The target is the archaeal sulfurtransferase complex subunit TusB.

Target sequence: MKVRYLIWLSNQCTSVREIIEVMKTQGIETDLLLVQDGVYLVDKGCPHTAEIQDLKVKVHALKQHIEERGISARLVVDVDQIEYPELVDLLMEKYDKVISL

Starting antibody Fv, with VH and VL each numbered sequentially: VH: QITLKESGPTLVKPTQTLTLTCTFSGFSLDTSRVRFSWIRQPPGKALEWLASIRSSDSEKYNPSLKSRLTVTKDTSKNQVVLTMTNMDPVDTATYYCARQERGNFVYWGQGTLVTVSS VL: DIQMTQSPSSLSTSVGDRVTITCRASQDIFYLLAWYQQKPGKAPKLLIYDITSLPSGVASRFSGSGSGTDFTFTISSLQPEDVATYFCQQSSRLPFTFGQGTKLEIK

Here is the predicted structure of the unmutated complex.
């Protein structure tokens, strides 16, 4: 199986293009997990949101954290909104490593 | 060597409950990352995913069949068990168990044909 | 549920020919697309995962391509042992769903 990492983003809207591209040159595929203020990466007010559409990576976000911030109607990319049990399944089953930013 | 084998009745009558057992070997069930699925294939038709269970619990069910399905595990016997209630002739299919690696069905049992008929 | 639609439903061609099978998802499934081979009376065998990746032991004549909703499976030079049904499967969202299959035969 190919090596795949999960990038855990908990800060504000942050550009992730360069880290994803660098990881790919090392043979490492990446997906995103957005929690806390990291969920703003998929809000229409984030200047980096268009990068996500171009990168074709899977994006997961905690539904509770989106709702708590009132941005449910403002999402501009396809986001896998998950609950805590699904987060556990994701972390247990789908990735070789988790990298916090 | 990883192996999976389905066992259970090959003929059931309409309305009866089907119980199938998947017995596996060649790995420890203690790994929390191991997920098993039940998948069926009616003769000449597409595969249909039914249910799955992770070795550390976490049952998932096909919503179209959820009221009829229960998946459980028995770690002492290296078994995963599927129960499907209220069988009907349209449920006639080959039933497979499969082990997942990162969402892909890498290891399959040989399958068992279950016929539902009076 | 995500519908997976394959084309063609059957194909008859000659040994050595290039074979192309397509699969379309009803919504974006990202990279979460696999291809399986199933010979009569046997369980499916995984040939390709993550659109393009071959598991160990799978012949290099098998390849995959595509993105998003449109995917292609290719056999570069058909061999006699490749007679089987081929189908795609998505793992992006539950329930996991499979294409209806493409039956491949030799003329």
């Amino acid at each position: 199986m190919k090596v795949r990492y999960l990038i855990w983003l908990s800060n504000q809207c942050t550009s992730v293009r360069e880290i994803i591209e660098v990881m790919k040159t090392q043979g490492i595929e990446t997906d995103l997990l957005l929690v806390q203020d990291g969920v703003y990466l998929v809000d229409k007010g984030c200047p980096h949101t268009a990068e996500i559409q171009d990168l074709k990576v899977k994006v997961h976000a905690l539904k509770q954290h989106i709702e708590e911030r009132g941005i449910s109607a403002r999402l501009v990319v396809d986001v896998d909104q998950i609950e805590y049990p699904e987060l556990v399944d994701l972390l247990m089953e789908k990735y070789d490593k988790v990298i916090s930013l | 060597q990883i192996t999976l084998k389905e066992s259970g009745p090959t003929l059931v009558k309409p309305t009866q409950t089907l119980t199938l057992t998947c017995t596996f070997s060649g790995f420890s069930l203690d790994t929390s990352r191991v997920r098993f699925s039940w998948i069926r294939q009616p003769p000449g038709k597409a595969l249909e995913w039914l249910a799955s269970i992770r070795s550390s619990d976490s049952e998932k069910y096909n919503p179209s069949l959820k009221s009829r399905l229960t998946v459980t595990k028995d770690t002492s016997k290296n078994q995963v068990v599927l129960t499907m209630t209220n069988m009907d002739p349209v449920d006639t299919a080959t039933y497979y168990c499969a082990r997942q690696e990162r969402g892909n069905f890498v290891y399959w049992g040989q399958g068992t044909l279950v016929t539902v008929s009076s | 549920d995500i519908q997976m639609t394959q084309s063609p439903s059957s194909l008859s061609t000659s040994v050595g020919d290039r074979v192309t099978i397509t699969c379309r998802a009803s919504q974006d499934i990202f990279y979460l697309l696999a291809w399986y081979q199933q010979k009569p009376g046997k369980a499916p065998k995984l040939l390709i995962y993550d659109i393009t990746s071959l598991p160990s032991g799978v012949a290099s004549r098998f390849s995959g391509s595509g993105s998003g909703t449109d995917f292609t499976f290719t056999i570069s030079s058909l061999q006699p042992e490749d007679v089987a049904t081929y189908f795609c499967q998505q793992s992006s969202r539950l329930p996991f769903t499979f294409g209806q299959g493409t039956k491949l035969e030799i003329k």

All structures and outcomes here were computed rather than measured, with each effect resting on a prediction model's score for the interface.

VL Ser92Gln was predicted to bind better than the starting design and was kept. Both serine and glutamine at this CDR-L3 position hydrogen-bonded to target Lys58. The longer side chain may have reached the lysine more comfortably, but the contacts alone did not explain the gain.

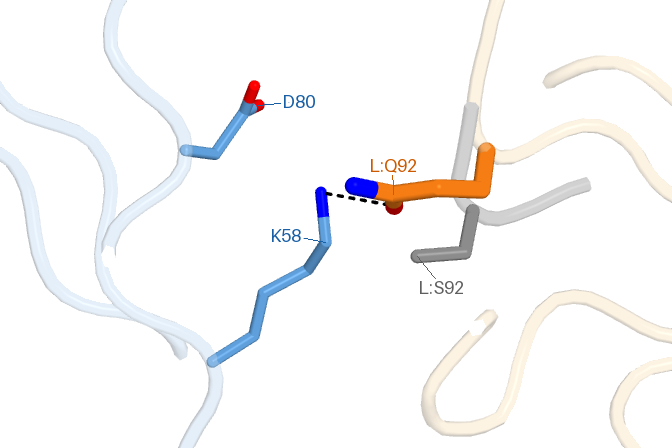
VL Ser92Gln beside target Lys58 and Asp80, with the old side chain gray, the new one orange and target residues blue. In every panel, a dashed line is a polar contact in that particular model; the discussion ignores those that don't recur across predictions.

VH Arg54Asn + VH Asn104Met + VL Tyr31Leu + VL Ser91Asp was far inferior by the score to the best design so far, and the model could not place it reliably. VH Arg54 had formed salt bridges with target Asp89 and Glu93, and VL Tyr31 had hydrogen-bonded to target Arg4 and Asp31. Removing that charge or that hydroxyl could have been costly, though no swap was isolated.

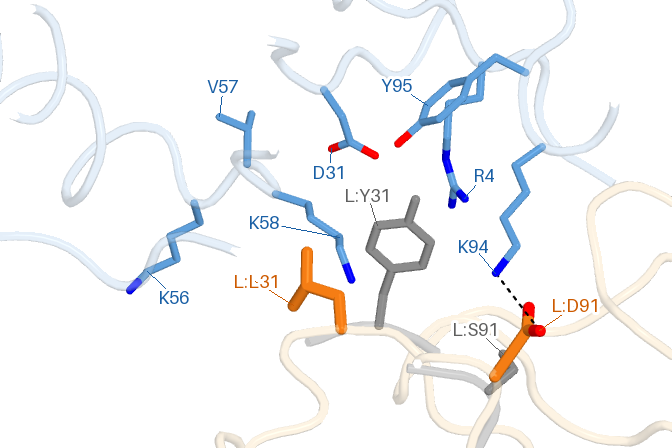
VL Tyr31Leu + VL Ser91Asp near target Arg4, Asp31, Lys58 and Lys94.

VL Phe30Asp was predicted to weaken binding greatly. The CDR-L1 ring had rested against target Lys58 and Asp78. Aspartate gained a salt bridge to the lysine but lost the other contact, while VH Arg35 and Arg54 lost their bridges to target Asp89. A new charge pair apparently could not replace a broad aromatic surface.

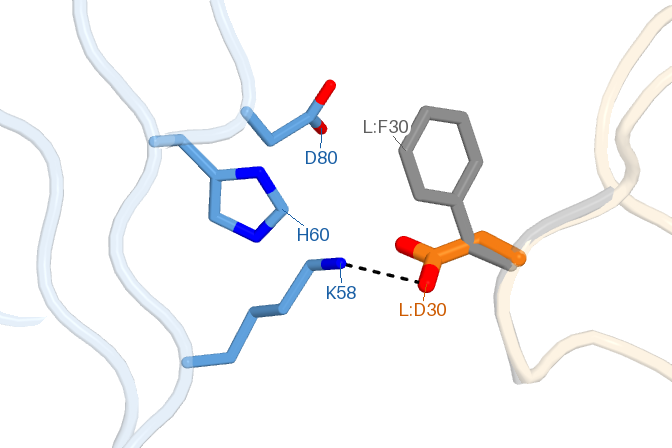
VL Phe30Asp near target Lys58, His60 and Asp80, with the old binder laid onto the new pose.

VH Arg33Tyr, in CDR-H1, was much less likely to bind, by the model. In the best design so far, the arginine only grazed target Met92 and Tyr95, yet with tyrosine no dependable pose emerged. Such light contacts did not explain so large an effect.

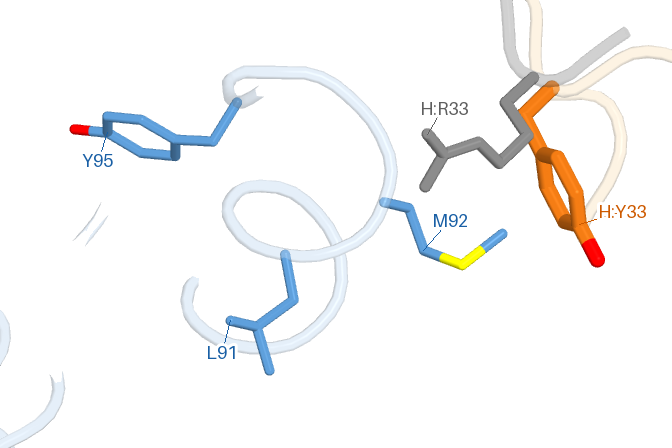
VH Arg33Tyr near target Leu91, Met92 and Tyr95, with the variant laid onto the earlier pose.

VH Phe36Val + VH Arg102Lys + VL Phe30Tyr + VL Gln92Asn was about level by the score and was not adopted. Much of the chemistry survived: VH Lys102 kept the salt bridge to target Asp96, VL Asn92 still hydrogen-bonded to target Lys58, and VH position 36 made no steady contact either way. VL Tyr30 traded packing against target Lys58 for a hydrogen bond to Asp78. Gains and losses may have cancelled.

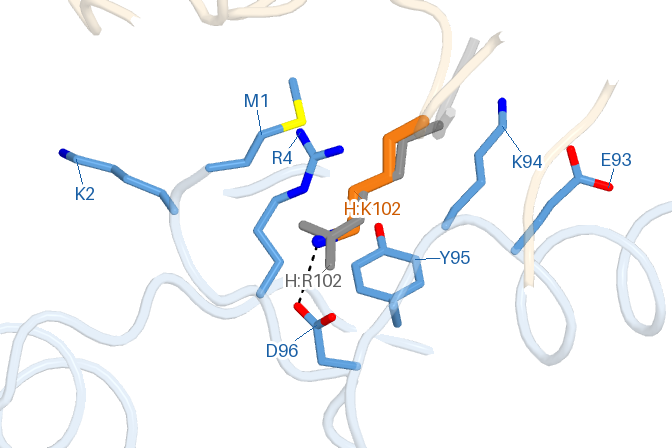
VH Arg102Lys among target Met1, Lys2, Arg4, Lys94 and Asp96.

VH Arg33Ala was expected to be a weaker binder. Alanine still brushed target Met92 but no longer Tyr95, and VH Arg102 now lay near the like-charged target Arg4. Since both a large and a small replacement fared poorly, VH Arg33 may have helped indirectly, through its charge or the shape of its loop.

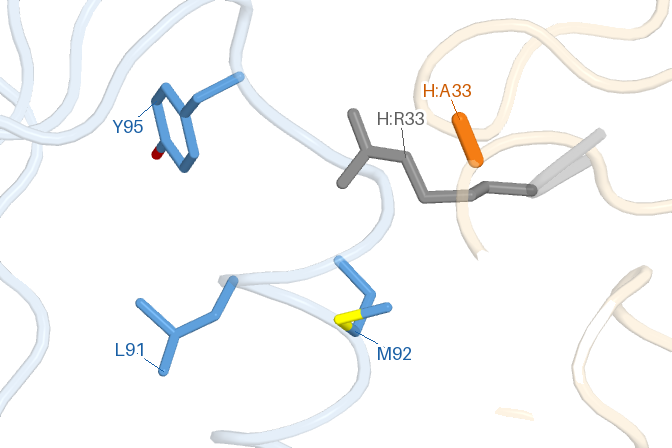
VH Arg33Ala beside target Leu91, Met92 and Tyr95.

VL Tyr31Glu was predicted to bind far worse, with no trustworthy pose. The tyrosine had lain against target Arg4, Asp31 and Lys58, hydrogen-bonding to the arginine and aspartate. Glutamate might have suited the basic residues, but it lacked the ring and probably brought negative charge close to target Asp31.

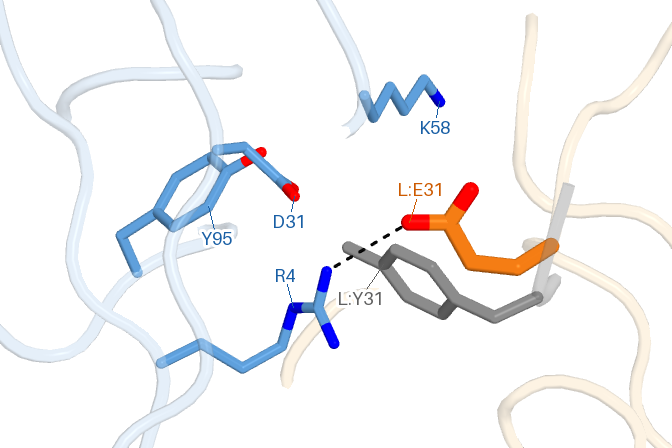
VL Tyr31Glu near target Arg4, Asp31, Lys58 and Tyr95.

VH Arg35Asn + VH Ser56Tyr + VH Glu101Asp + VL Tyr49Asp was far inferior by the score, and its placement was uncertain. VH Arg35 had paired with target Asp89 and Glu93, while VH Glu101 and VL Tyr49 had pressed against target Met1. Lost charge pairing or lost packing could have been responsible, but the effects could not be separated.

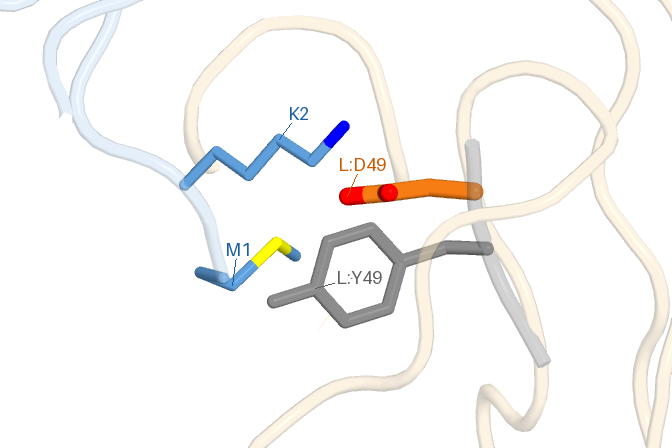
VL Tyr49Asp beside target Met1 and Lys2.

VL Leu32Phe was expected to be a much weaker binder. This CDR-L1 leucine had leaned on target Lys58, and the model found no convincing arrangement with phenylalanine. The larger, rigid ring may have been hard to fit beside the lysine.

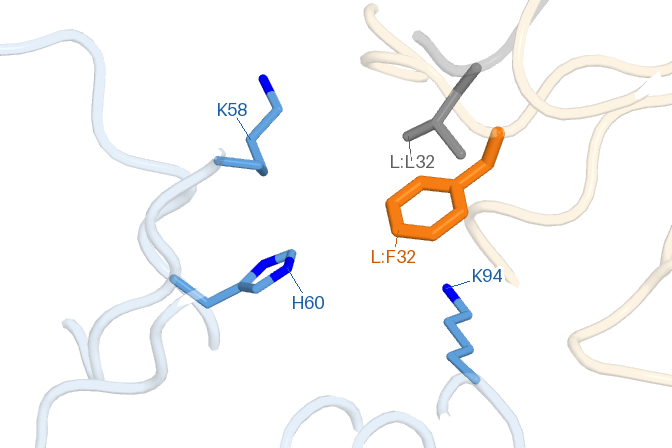
VL Leu32Phe near target Lys58, His60 and Lys94.

VL Leu32Asp was predicted to strengthen binding and joined VL Gln92 in the best design so far. Nonpolar contact with target Lys58 gave way to salt bridges with both Lys58 and Lys94, and VL Phe30 gained contact with target Val79. A small acid between these lysines seemed to suit the site better than either hydrophobic residue.

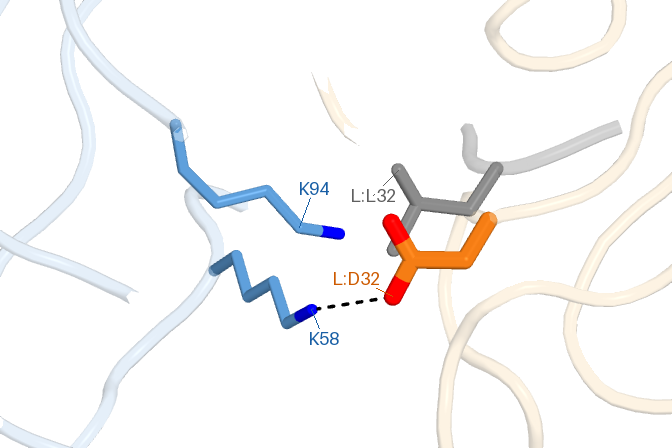
VL Leu32Asp with target Lys58 and Lys94.

VH Ser56Pro + VH Gln100Glu + VH Arg102Lys + VH Val106Ile was superior by the score, and all four swaps were carried forward. In CDR-H3, VH Lys102 preserved arginine's contacts with target Lys94, Asp96 and the Lys2 backbone without sitting close to target Arg4. The other swapped residues had little or no contact with the target. Elsewhere, VL Ser91 gained a hydrogen bond to target Lys94, while VH Arg54 lost its bridge to target Asp89. Reduced repulsion was a plausible cause, but VH Arg102Lys was never tested alone and had also appeared in a neutral variant.

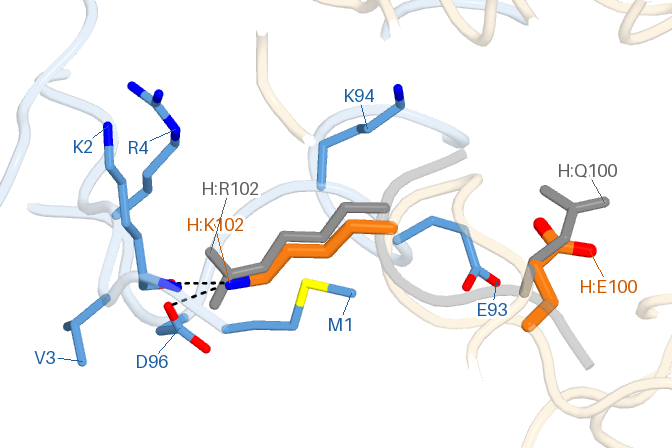
VH Arg102Lys + VH Gln100Glu near target Lys2, Arg4, Lys94 and Asp96.

VH Lys60Phe + VH Lys102Tyr + VL Phe30Asp + VL Arg93Tyr was far less likely to bind, by the model, and yielded no reliable pose. Aromatic rings replaced VH Lys60, VH Lys102 and VL Arg93, which had paired with target Asp89, Asp96 and Asp80, respectively. Those charges may have mattered, but VL Phe30Asp had already fared very poorly alone.

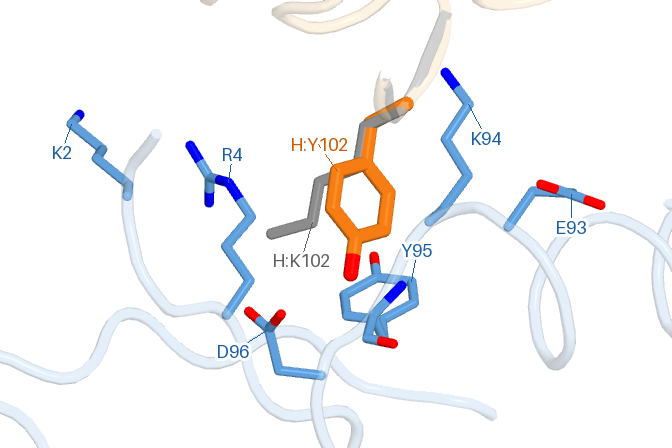
VH Lys102Tyr near target Lys2, Lys94 and Asp96, with the variant laid onto the earlier pose.

VL Tyr49Ala was predicted to bind much worse. This framework tyrosine had covered target Met1 and Lys2 and hydrogen-bonded to the latter's backbone, whereas alanine scarcely reached the methionine. The pose shifted, and VL Tyr31 lost its hydrogen bond to target Arg4. The ring probably helped anchor the target's N-terminus.

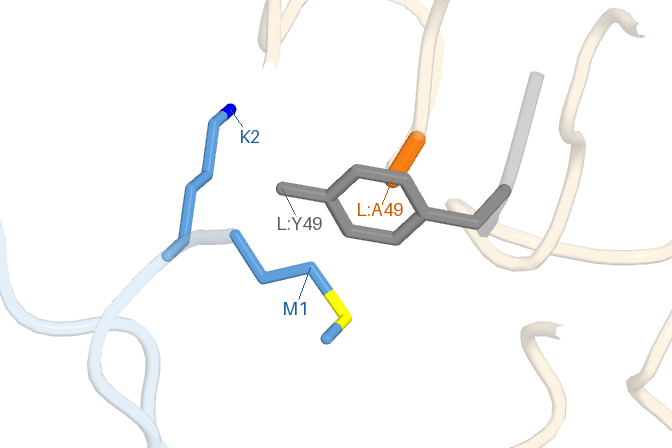
VL Tyr49Ala beside target Met1 and Lys2.

VL Gln92Asn was predicted to weaken binding. By this stage, the glutamine hydrogen-bonded to both target Lys58 and Asp80. Asparagine, one methylene shorter, only skimmed the lysine, and VL Asp32 lost its bridge to target Lys94. Reach seemed to matter here, although the same swap had been tolerated in a combination before the bond to target Asp80 appeared.

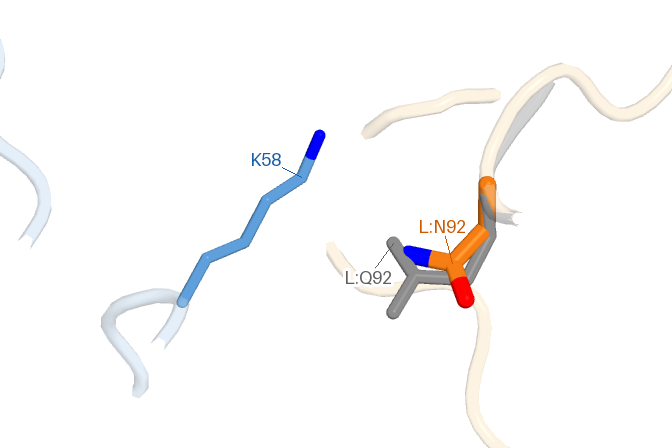
VL Gln92Asn beside target Lys58, with the old binder laid onto the new pose.

VH Arg33Ala + VH Lys60Arg + VL Phe30Tyr + VL Gln92Asn was inferior by the score. VH Arg60 kept the bridge to target Asp89 and added contact with Pro85, and VL Tyr30 hydrogen-bonded to target Asp78. However, VL Asn92 again lacked glutamine's hydrogen bonds. VH Arg33Ala and VL Gln92Asn had each been unfavorable alone, so either could have contributed.

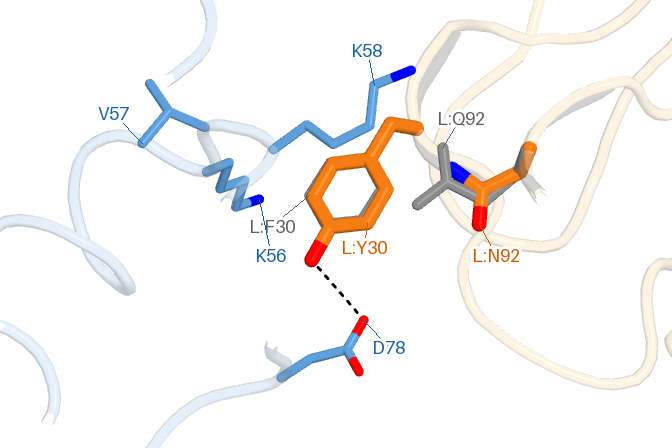
VL Phe30Tyr + VL Gln92Asn near target Lys56, Val57, Lys58 and Asp78, with the old binder laid onto the new pose.

VH Val34Ile + VL Asp32Gly + VL Pro55Ala + VL Arg93Lys was expected to be a weaker binder. VL Gly32 gave up the salt bridges to target Lys58 and Lys94, and VL Ser91 stopped hydrogen-bonding to the latter. VL Lys93 paired with target Asp80 and Glu86 but lost arginine's bond to the Gln81 backbone, and the other swapped positions made no steady contact. Losing the acid was a likely, though unproven, cause.

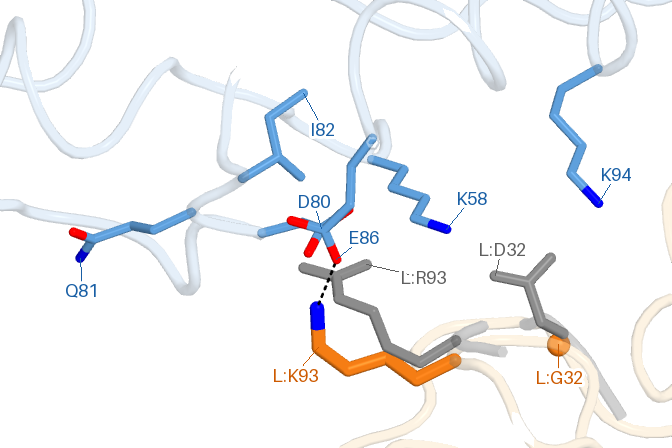
VL Arg93Lys + VL Asp32Gly near target Lys58, Asp80, Glu86 and Lys94.

The best design overall carried VH Ser56Pro + VH Gln100Glu + VH Arg102Lys + VH Val106Ile + VL Leu32Asp + VL Ser92Gln. It was predicted to bind far better than the start, with a confidently modelled interface.

Final design: VH: QITLKESGPTLVKPTQTLTLTCTFSGFSLDTSRVRFSWIRQPPGKALEWLASIRSPDSEKYNPSLKSRLTVTKDTSKNQVVLTMTNMDPVDTATYYCAREEKGNFIYWGQGTLVTVSS VL: DIQMTQSPSSLSTSVGDRVTITCRASQDIFYDLAWYQQKPGKAPKLLIYDITSLPSGVASRFSGSGSGTDFTFTISSLQPEDVATYFCQQSQRLPFTFGQGTKLEIK

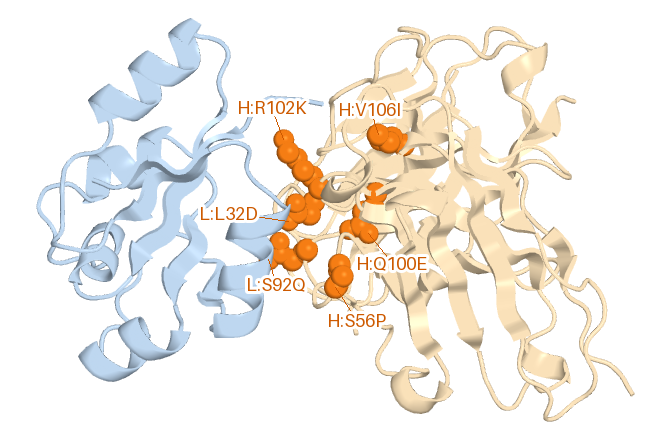
The whole final complex, with the target pale blue, the binder pale orange and side chains that differ from the start as orange spheres.

Against this target, the predictions favored charges matched to each patch. A small acid at VL 32 bridged target Lys58 and Lys94, and a long neutral amide at VL 92 reached target Lys58 and Asp80. Basic side chains met the target's acids: VH 35 and 54 at Glu93, VH 60 at Asp89, VH 102 at Asp96 and VL 93 at Asp80, although these were tested only in combinations.

The predictions also favored aromatic rings, with phenylalanine at VL 30 against target Lys58 and Asp78, tyrosine at VL 31 against target Arg4 and Asp31, and tyrosine at VL 49 against the target's N-terminus. They argued against acids at VL 30 or 31, a bulky ring at VL 32, shorter side chains at VL 49 or 92, and replacing VH Arg33, despite its scant direct contact.